The target is a RidA family protein.

Target sequence: MSRITIITDGAPQPVGPYSQGIKAENLVFVSGQIALDPETGKLIDGDIKEQTQRALKNVESVLTAGNSSLDGAVKVTVYLSDIADFPIVNDVFGEFFSKQPPAREAVQVAGLPKGAKIEISAIGLARS

The starting design is a 63-residue minibinder: DEEIEIERALVFAKSEFGPDNKYEFLAVEEKDGERSFIIKITRPNGGFTIVDIPLDLVEEYFR

Here is the predicted structure of the unmutated complex.
């Protein structure tokens, strides 16, 4: 089963041996996104709300590049440096996922790249 | 014929990624005897995506 590699300018460029996105059949797999500015590649100087918004916009850009959308997202995984941030993250998710929210898990981890507060990966359904 | 394969790859890309983008062939790559097509997709807002489409997917679409 072959797959299509996706690299969009709307999300931070990969800095290692991974793909930004992979499309296989009608599924789009999005690499874990932290709140990097897609133009500079630097983590934004923002609180958990701002970093969640930026990370979700990065996820959305890759989904869209694969002919999917946030409404097409079926699975989202959230990694937090501090689980106490979850209520704020949850409020932001309510703004981004207004129709059919995806399956979701959220966990606290020992650390995230570049000292990020949040990392988000996703799987979405592409339009046929 | 490579020209025909490139044209087919562009048609496949349009079917896969939607009609509202511009599609530009950039290169053919070969790795481990498998060929793929590197295509630039430009969105109406001017942003772009680079996709790497395996030849076997193109062939399957036109079968």
């Amino acid at each position: 089963m072959s797959r299509i590699t996706i690299i969009t300018d709307g999300a931070p460029q990969p800095v290692g041996p991974y793909s930004q996105g992979i499309k296989a059949e009608n599924l789009v797999f999005v690499s874990g996104q932290i709140a990097l500015d897609p133009e500079t590649g630097k983590l934004i100087d923002g609180d958990i709300k701002e970093q969640t918004q930026r990370a979700l916009k990065n996820v959305e850009s890759v989904l869209t590049a694969g002919n999917s959308s946030l409404d097409g997202a079926v699975k989202v995984t959230v990694y937090l440096s501090d689980i106490a941030d979850f209520p704020i993250v949850n409020d932001v998710f309510g703004e981004f996922f207004s129709k059919q929210p995806p399956a979701r898990e959220a966990v606290q981890v020992a650390g995230l790249p570049k000292g990020a507060k949040i990392e988000i990966s996703a799987i979405g359904l592409a339009r046929s | 014929d490579e020209e025909i394969e490139i044209e087919r790859a562009l048609v496949f890309a349009k079917s896969e990624f939607g009609p509202d983008n511009k599609y530009e062939f950039l290169a053919v790559e070969e790795k481990d005897g498998e060929r793929s097509f590197i295509i630039k997709i430009t969105r109406p807002n001017g942003g772009f995506t680079i996709v790497d489409i395996p030849l076997d997917l193109v062939e399957e679409y036109f079968r």

The site centres on the target's N-terminal stretch, S2 to D9, with K23, E25, T64 to N67 and S128 nearby. The binder's third strand pairs with that stretch, while its two helices bring in side chains. All structures and outcomes here are computed, with none measured at the bench. Each round changes the incumbent, the best binder so far.

Q: Would F48K and D52E, both in the third strand, hurt how this binder sticks to the target?

A: No, they are predicted to help. K48 gives up phenylalanine's packing on target D9 but keeps its backbone hydrogen bonds, and E52 still pairs with target T5. Binder V51 gains contact with target I6. Lysine may suit the acidic neighbourhood of D9, though no salt bridge appears and neither change is tested alone. Both enter the incumbent.

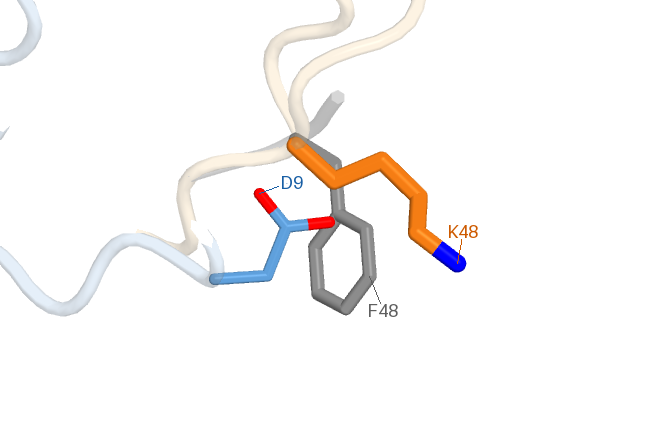
F48K beside target D9, with the old side chain gray, the new one orange and the target's residues blue. Each close-up shows one of several predicted models, with close polar atoms joined by dashes; the text counts only contacts that most of the models share.

Q: How does a variant with E16R, F17M, E52Q and D56N compare with the incumbent?

A: It is predicted to underperform. In the first helix, R16 replaces a salt bridge to target K23 with a nearby like charge, and exchanges a hydrogen bond to target N67 for one to E25. M17 still touches target I6 and G66 but loses I4 and K23, perhaps for want of a broad ring. Q52 and N56 keep their bonds. The incumbent stays.

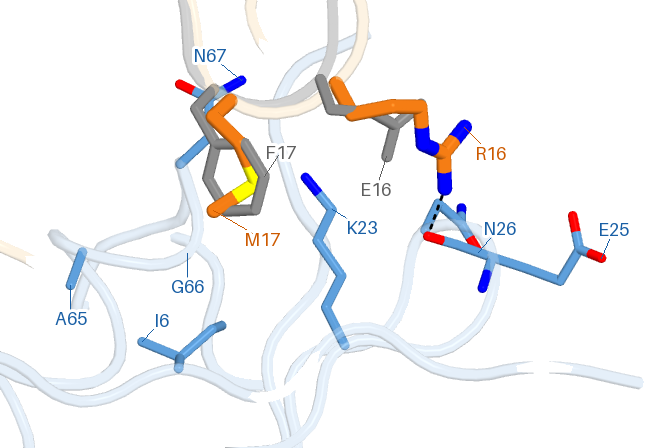
F17M and E16R with target I6, K23, E25, G66 and N67.

Q: Do T49M and E52I, in the third strand, leave the target held more firmly?

A: No, less firmly, by prediction. M49 still rests on target T8 and A65 but has no hydroxyl, and the hydrogen bond to T8 goes. I52 adds packing on target T5, while binder F17 and V51 both lose target I6. Those losses may outweigh the gain.

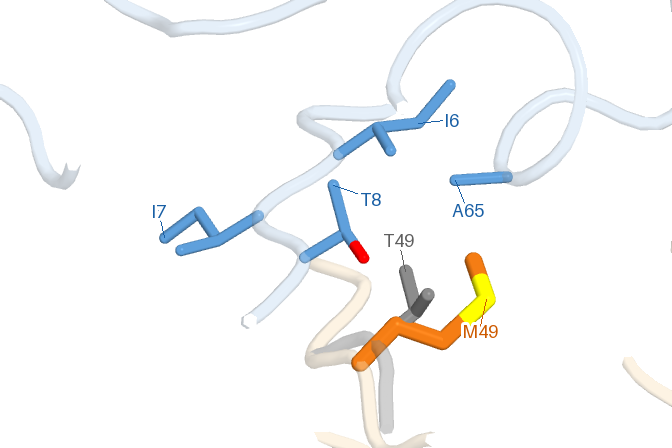
T49M with target I6, T8 and A65.

Q: Is complex formation favoured or disfavoured by F17L, I50A, I53W and L57E?

A: Strongly disfavoured in the prediction, with no reliable placement of the binder. In the incumbent, binder F17, I53 and L57 all lie against target I4. Shrinking one, enlarging another and charging the third plausibly disrupts that nonpolar cluster, although the blame cannot be divided.

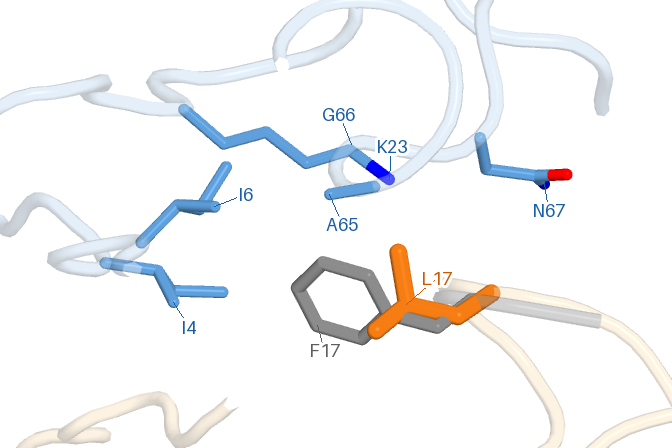
F17L, with the variant laid onto the earlier design's pose, near target I4, I6, K23 and G66.

Q: Do E16Q and P54I raise, lower or preserve binding?

A: They sharply lower predicted binding, and the complex becomes uncertain. Glutamine cannot make E16's salt bridge to target K23. Binder P54 lies against target R3 at the end of the third strand, where its rigid ring may set up the second helix.

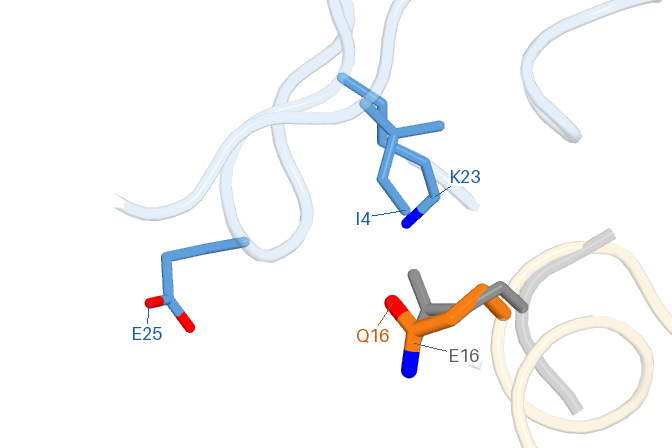
E16Q with target I4, K23 and E25.

Q: Would F17S, I50N, V51Y and P54Q hurt the binder's grip?

A: Yes, they are predicted to hurt badly, leaving no trustworthy arrangement to inspect. Serine removes the ring covering target I4 and I6, and tyrosine may crowd the space that binder V51 fills beside them. Asparagine is also a poorer strand former than I50, which pairs with target I7.

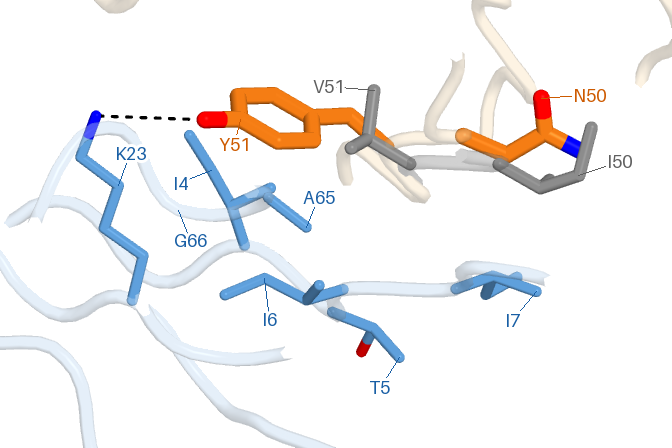
V51Y and I50N with target I4, T5, I6 and I7.

Q: How do T42I and G47S, in the second and third strands, measure up to the incumbent?

A: They are predicted to outperform it, and both are carried forward. The contacts do not explain why: binder position 42 has no lasting contact with the target, and 47 only grazes target D9, before and after. A steadier binder sheet is one possibility.

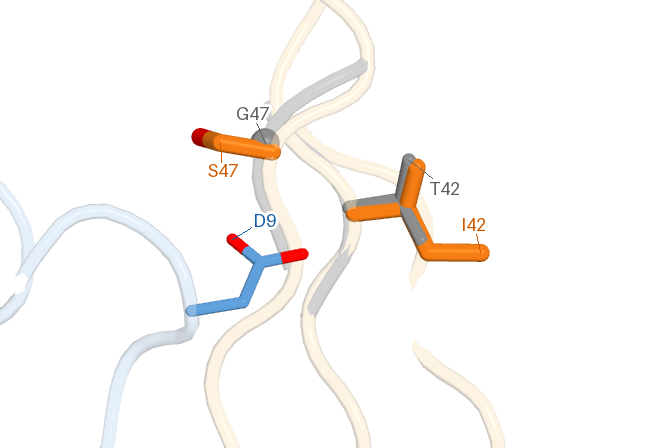
G47S and T42I with target D9.

Q: With S15K in the first helix and D56E in the second, is the target bound more firmly?

A: No, about as firmly, according to the prediction. K15 just brushes target S128, and E56 keeps aspartate's hydrogen bond to target S2. Little moves at the interface, and neither change is kept.

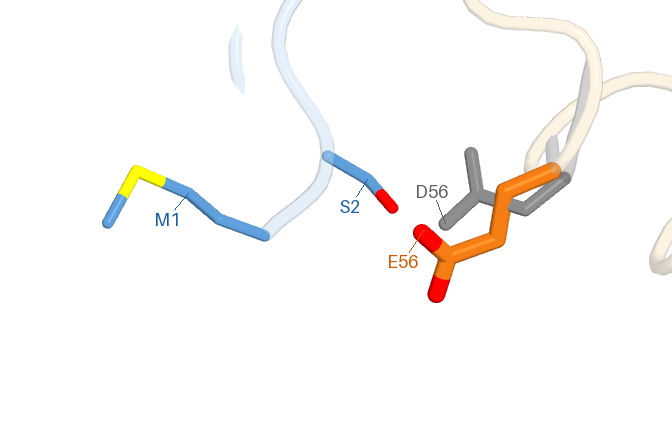
D56E with target M1 and S2.

Q: Do V11A and F25M favour or disfavour the complex?

A: Neither; predicted formation is essentially unaffected. These positions, in the binder's first helix and first strand, make no consistent contact with the target in either form. The incumbent stands.

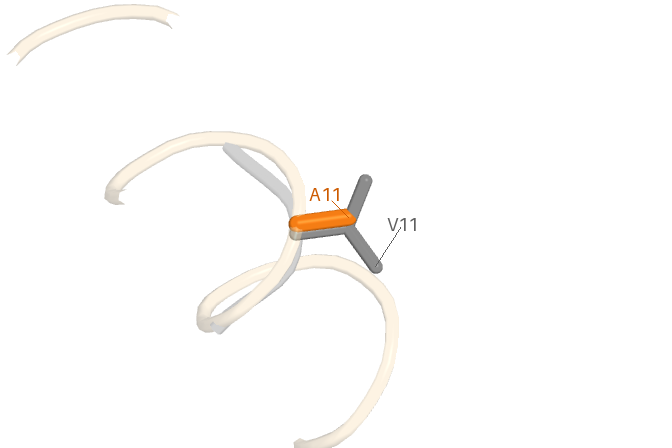
V11A, with no target residue close enough to be drawn.

Q: Is binding raised, lowered or preserved by E16P and F17L?

A: Greatly lowered, in the model, which cannot place the binder with confidence. Proline removes the salt bridge to target K23 and may distort the first helix. Leucine probably covers less of target I4, I6, K23 and G66 than phenylalanine does.

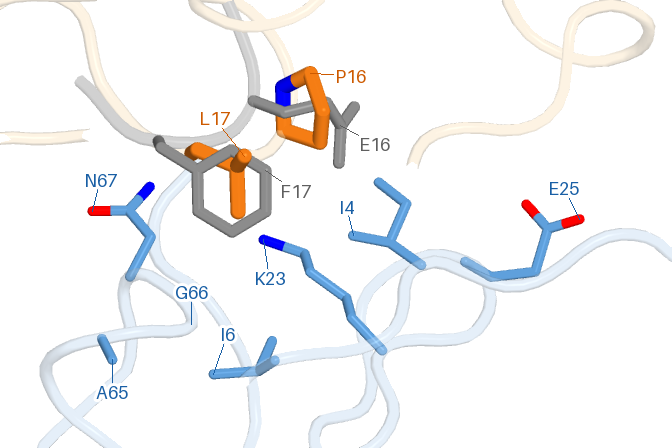
F17L and E16P with target I4, I6, K23, G66 and N67.

Q: Would E16P paired with L57I weaken the binder's hold?

A: Yes, a large loss is predicted. P16 keeps the backbone bonds to target K23 and N67, and packs on K23 without a salt bridge. I57 touches target S2 and I4 as leucine does. So modest a shift hardly explains the drop, but both new residues are less suited to helices, so strain may contribute.

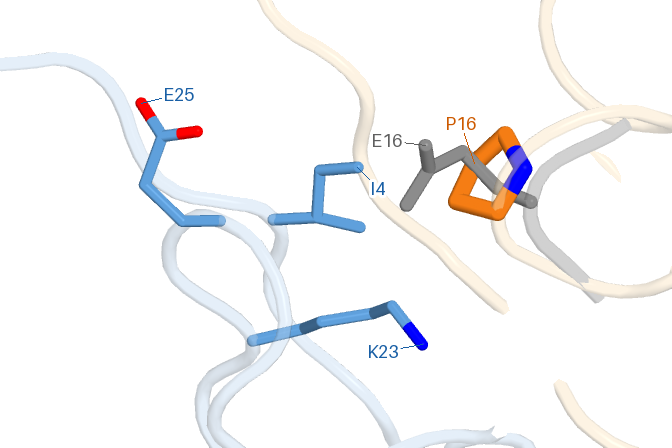
E16P with target I4, K23 and E25.

Q: How does a binder with F12M and T49Y fare against the incumbent?

A: It is predicted to fall far short, with no dependable docking position. Binder F12, in the first helix, ordinarily presses its ring on target I4. T49 fits against target T8 and A65 and hydrogen-bonds to T8, a spot where tyrosine is probably too large.

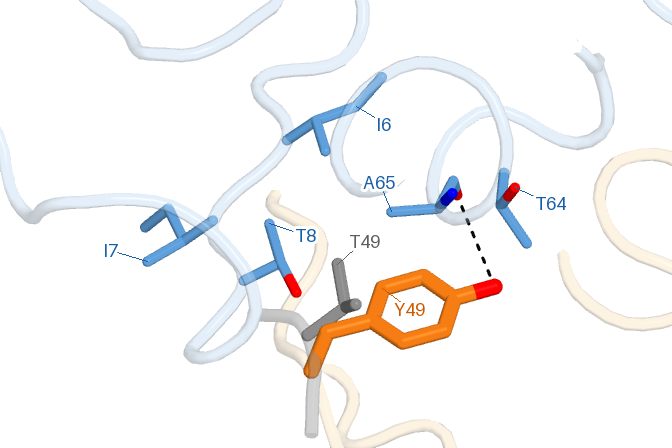
T49Y with target T8, T64 and A65.

Q: Does F12M together with L57F give a firmer hold?

A: No, a much weaker one is predicted. M12 scarcely reaches target I4. F57 keeps contact with target S2 and I4, but binder P54 and D56 both lose S2. Thinner cover on I4 and a bulky ring nudging the second helix could each contribute.

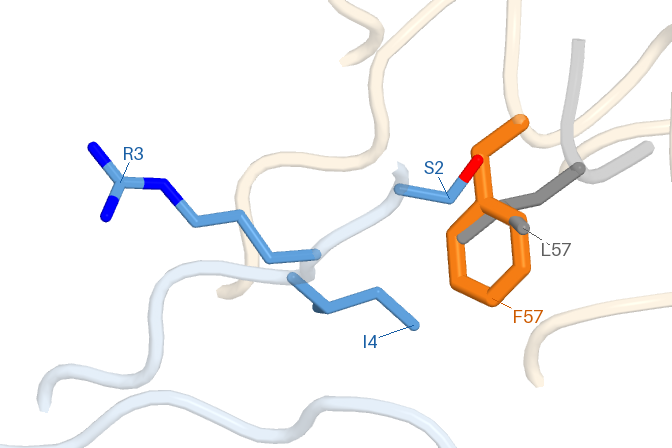
L57F with target S2, R3 and I4.

Q: Is the complex favoured or disfavoured by I50L, E52H, I53L and L57M?

A: Disfavoured, as modelled. Strand pairing survives, L53 still meets target I4, H52 adds packing on target T5, and M57 adds target R3. Yet binder F17 and V51 lose target I6. Isoleucine favours strands more than leucine does, so the fit may shift subtly despite the new contacts.

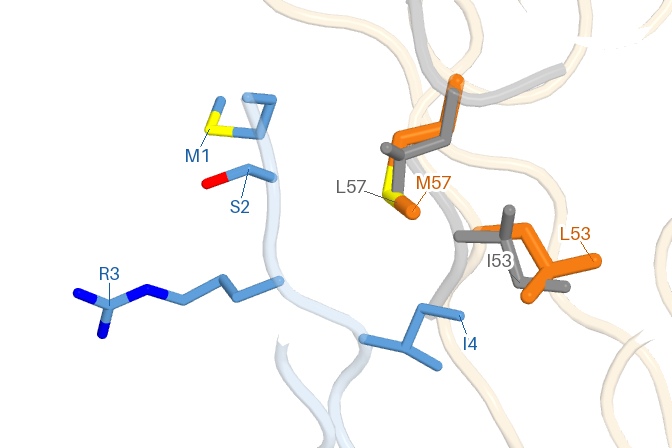
L57M and I53L with target S2, R3 and I4.

Q: Do E16L and V51I raise, lower or preserve binding?

A: They lower predicted binding. L16 keeps its backbone bonds but offers target K23 no salt bridge. I51 still touches target I4 and I6, and binder F17 gains target A65. However, binder F12 loses target I4 and binder D56 its bond to target S2, suggesting a slightly altered seating.

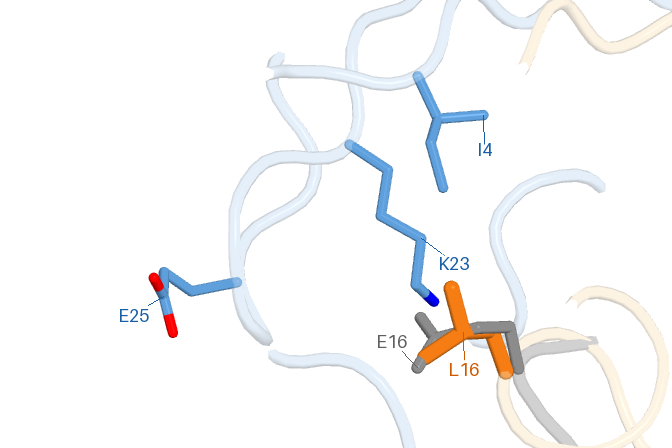
E16L with target I4, K23 and E25.

Q: Would F17L, K48V, E52D and P54V hurt how the binder sticks?

A: Yes, severely, the prediction says, and no convincing complex emerges. Binder positions 48 and 52 have already accepted other side chains, including aspartate at 52. Suspicion therefore falls more on losing the F17 ring over target I4 and I6, and the P54 ring beside target S2 and R3.

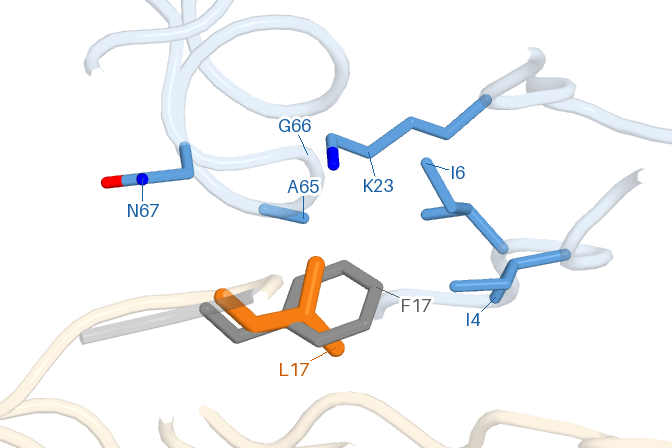
F17L with target I4, I6, K23 and G66.

Q: How do E16D and P54K compare with the incumbent?

A: They are predicted to do far worse, leaving the binder's position unresolved. Aspartate keeps the charge but may be too short for target K23. Lysine replaces the rigid proline and brings positive charge toward target R3. Either could matter.

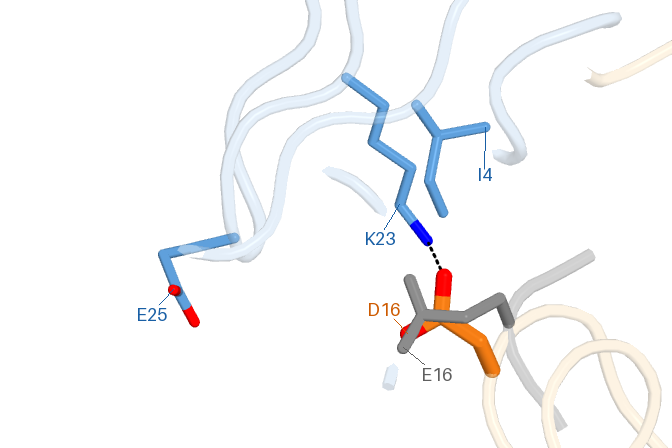
E16D with target I4, K23 and E25.

Q: Do S15K, E16R, R35K and E52I leave the target bound more firmly?

A: Yes, more firmly, by prediction, and all are kept. K15 makes a backbone hydrogen bond to target S128. R16 retains backbone bonds to target K23 and N67, bonds to the backbones of target E25 and S128, and packs on S128. This may repay trading the K23 salt bridge for a like charge. I52 packs on target T5, binder V51 loses target I6, and K35, in the second strand, has no regular target contact.

E16R and E52I each appeared earlier in a weaker variant, and S15K in a neutral one, so the credit belongs to the combination. Here binder F17 and T49 are intact, which may be the difference.

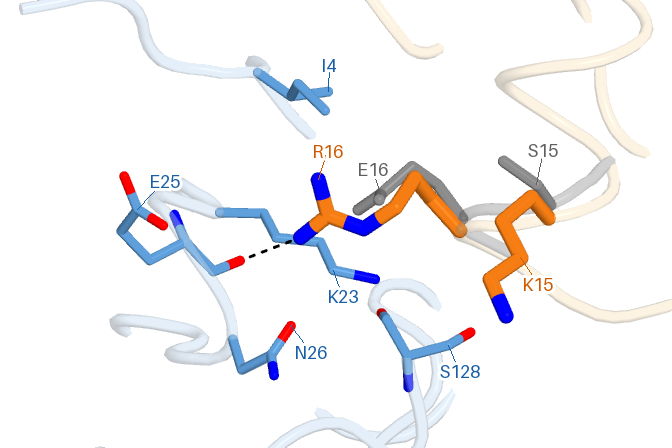
E16R and S15K with target K23, E25 and S128.

This design is the overall best, with a confidently modelled interface and far better predicted binding than the start. It carries S15K, E16R, R35K, T42I, G47S, F48K and E52I.

Final sequence: DEEIEIERALVFAKKRFGPDNKYEFLAVEEKDGEKSFIIKIIRPNGSKTIVIIPLDLVEEYFR

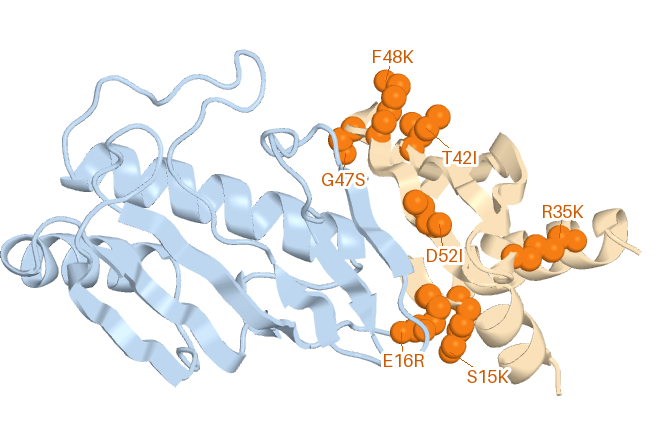
The whole final complex, with the target pale blue, the binder pale orange and side chains that differ from the start as orange spheres.

So what does this target want? The predictions favour a strand that pairs binder positions 48, 50 and 52 with target D9, I7 and T5. These bonds use the backbone, leaving some freedom of side chain, with lysine at 48 and isoleucine at 50 and 52 in the best design. Target I4 draws a close-fitting nonpolar cluster of binder F12, F17, V51, I53 and L57, with F17 also covering target I6 and G66. Binder T49 supplies a small hydroxyl-bearing side chain for target T8, while the rigid P54 and hydrogen-bonding D56 meet target S2. At binder position 16, a long charged side chain is favoured: glutamate for target K23 or, in the best combination, arginine reaching target E25 and S128 alongside binder K15.

The predictions argue against replacing either phenylalanine or P54, putting bulk at 49, introducing proline into the first helix, or reshaping the cluster around target I4. Since every change came with others, these preferences remain inferences from groups of changes.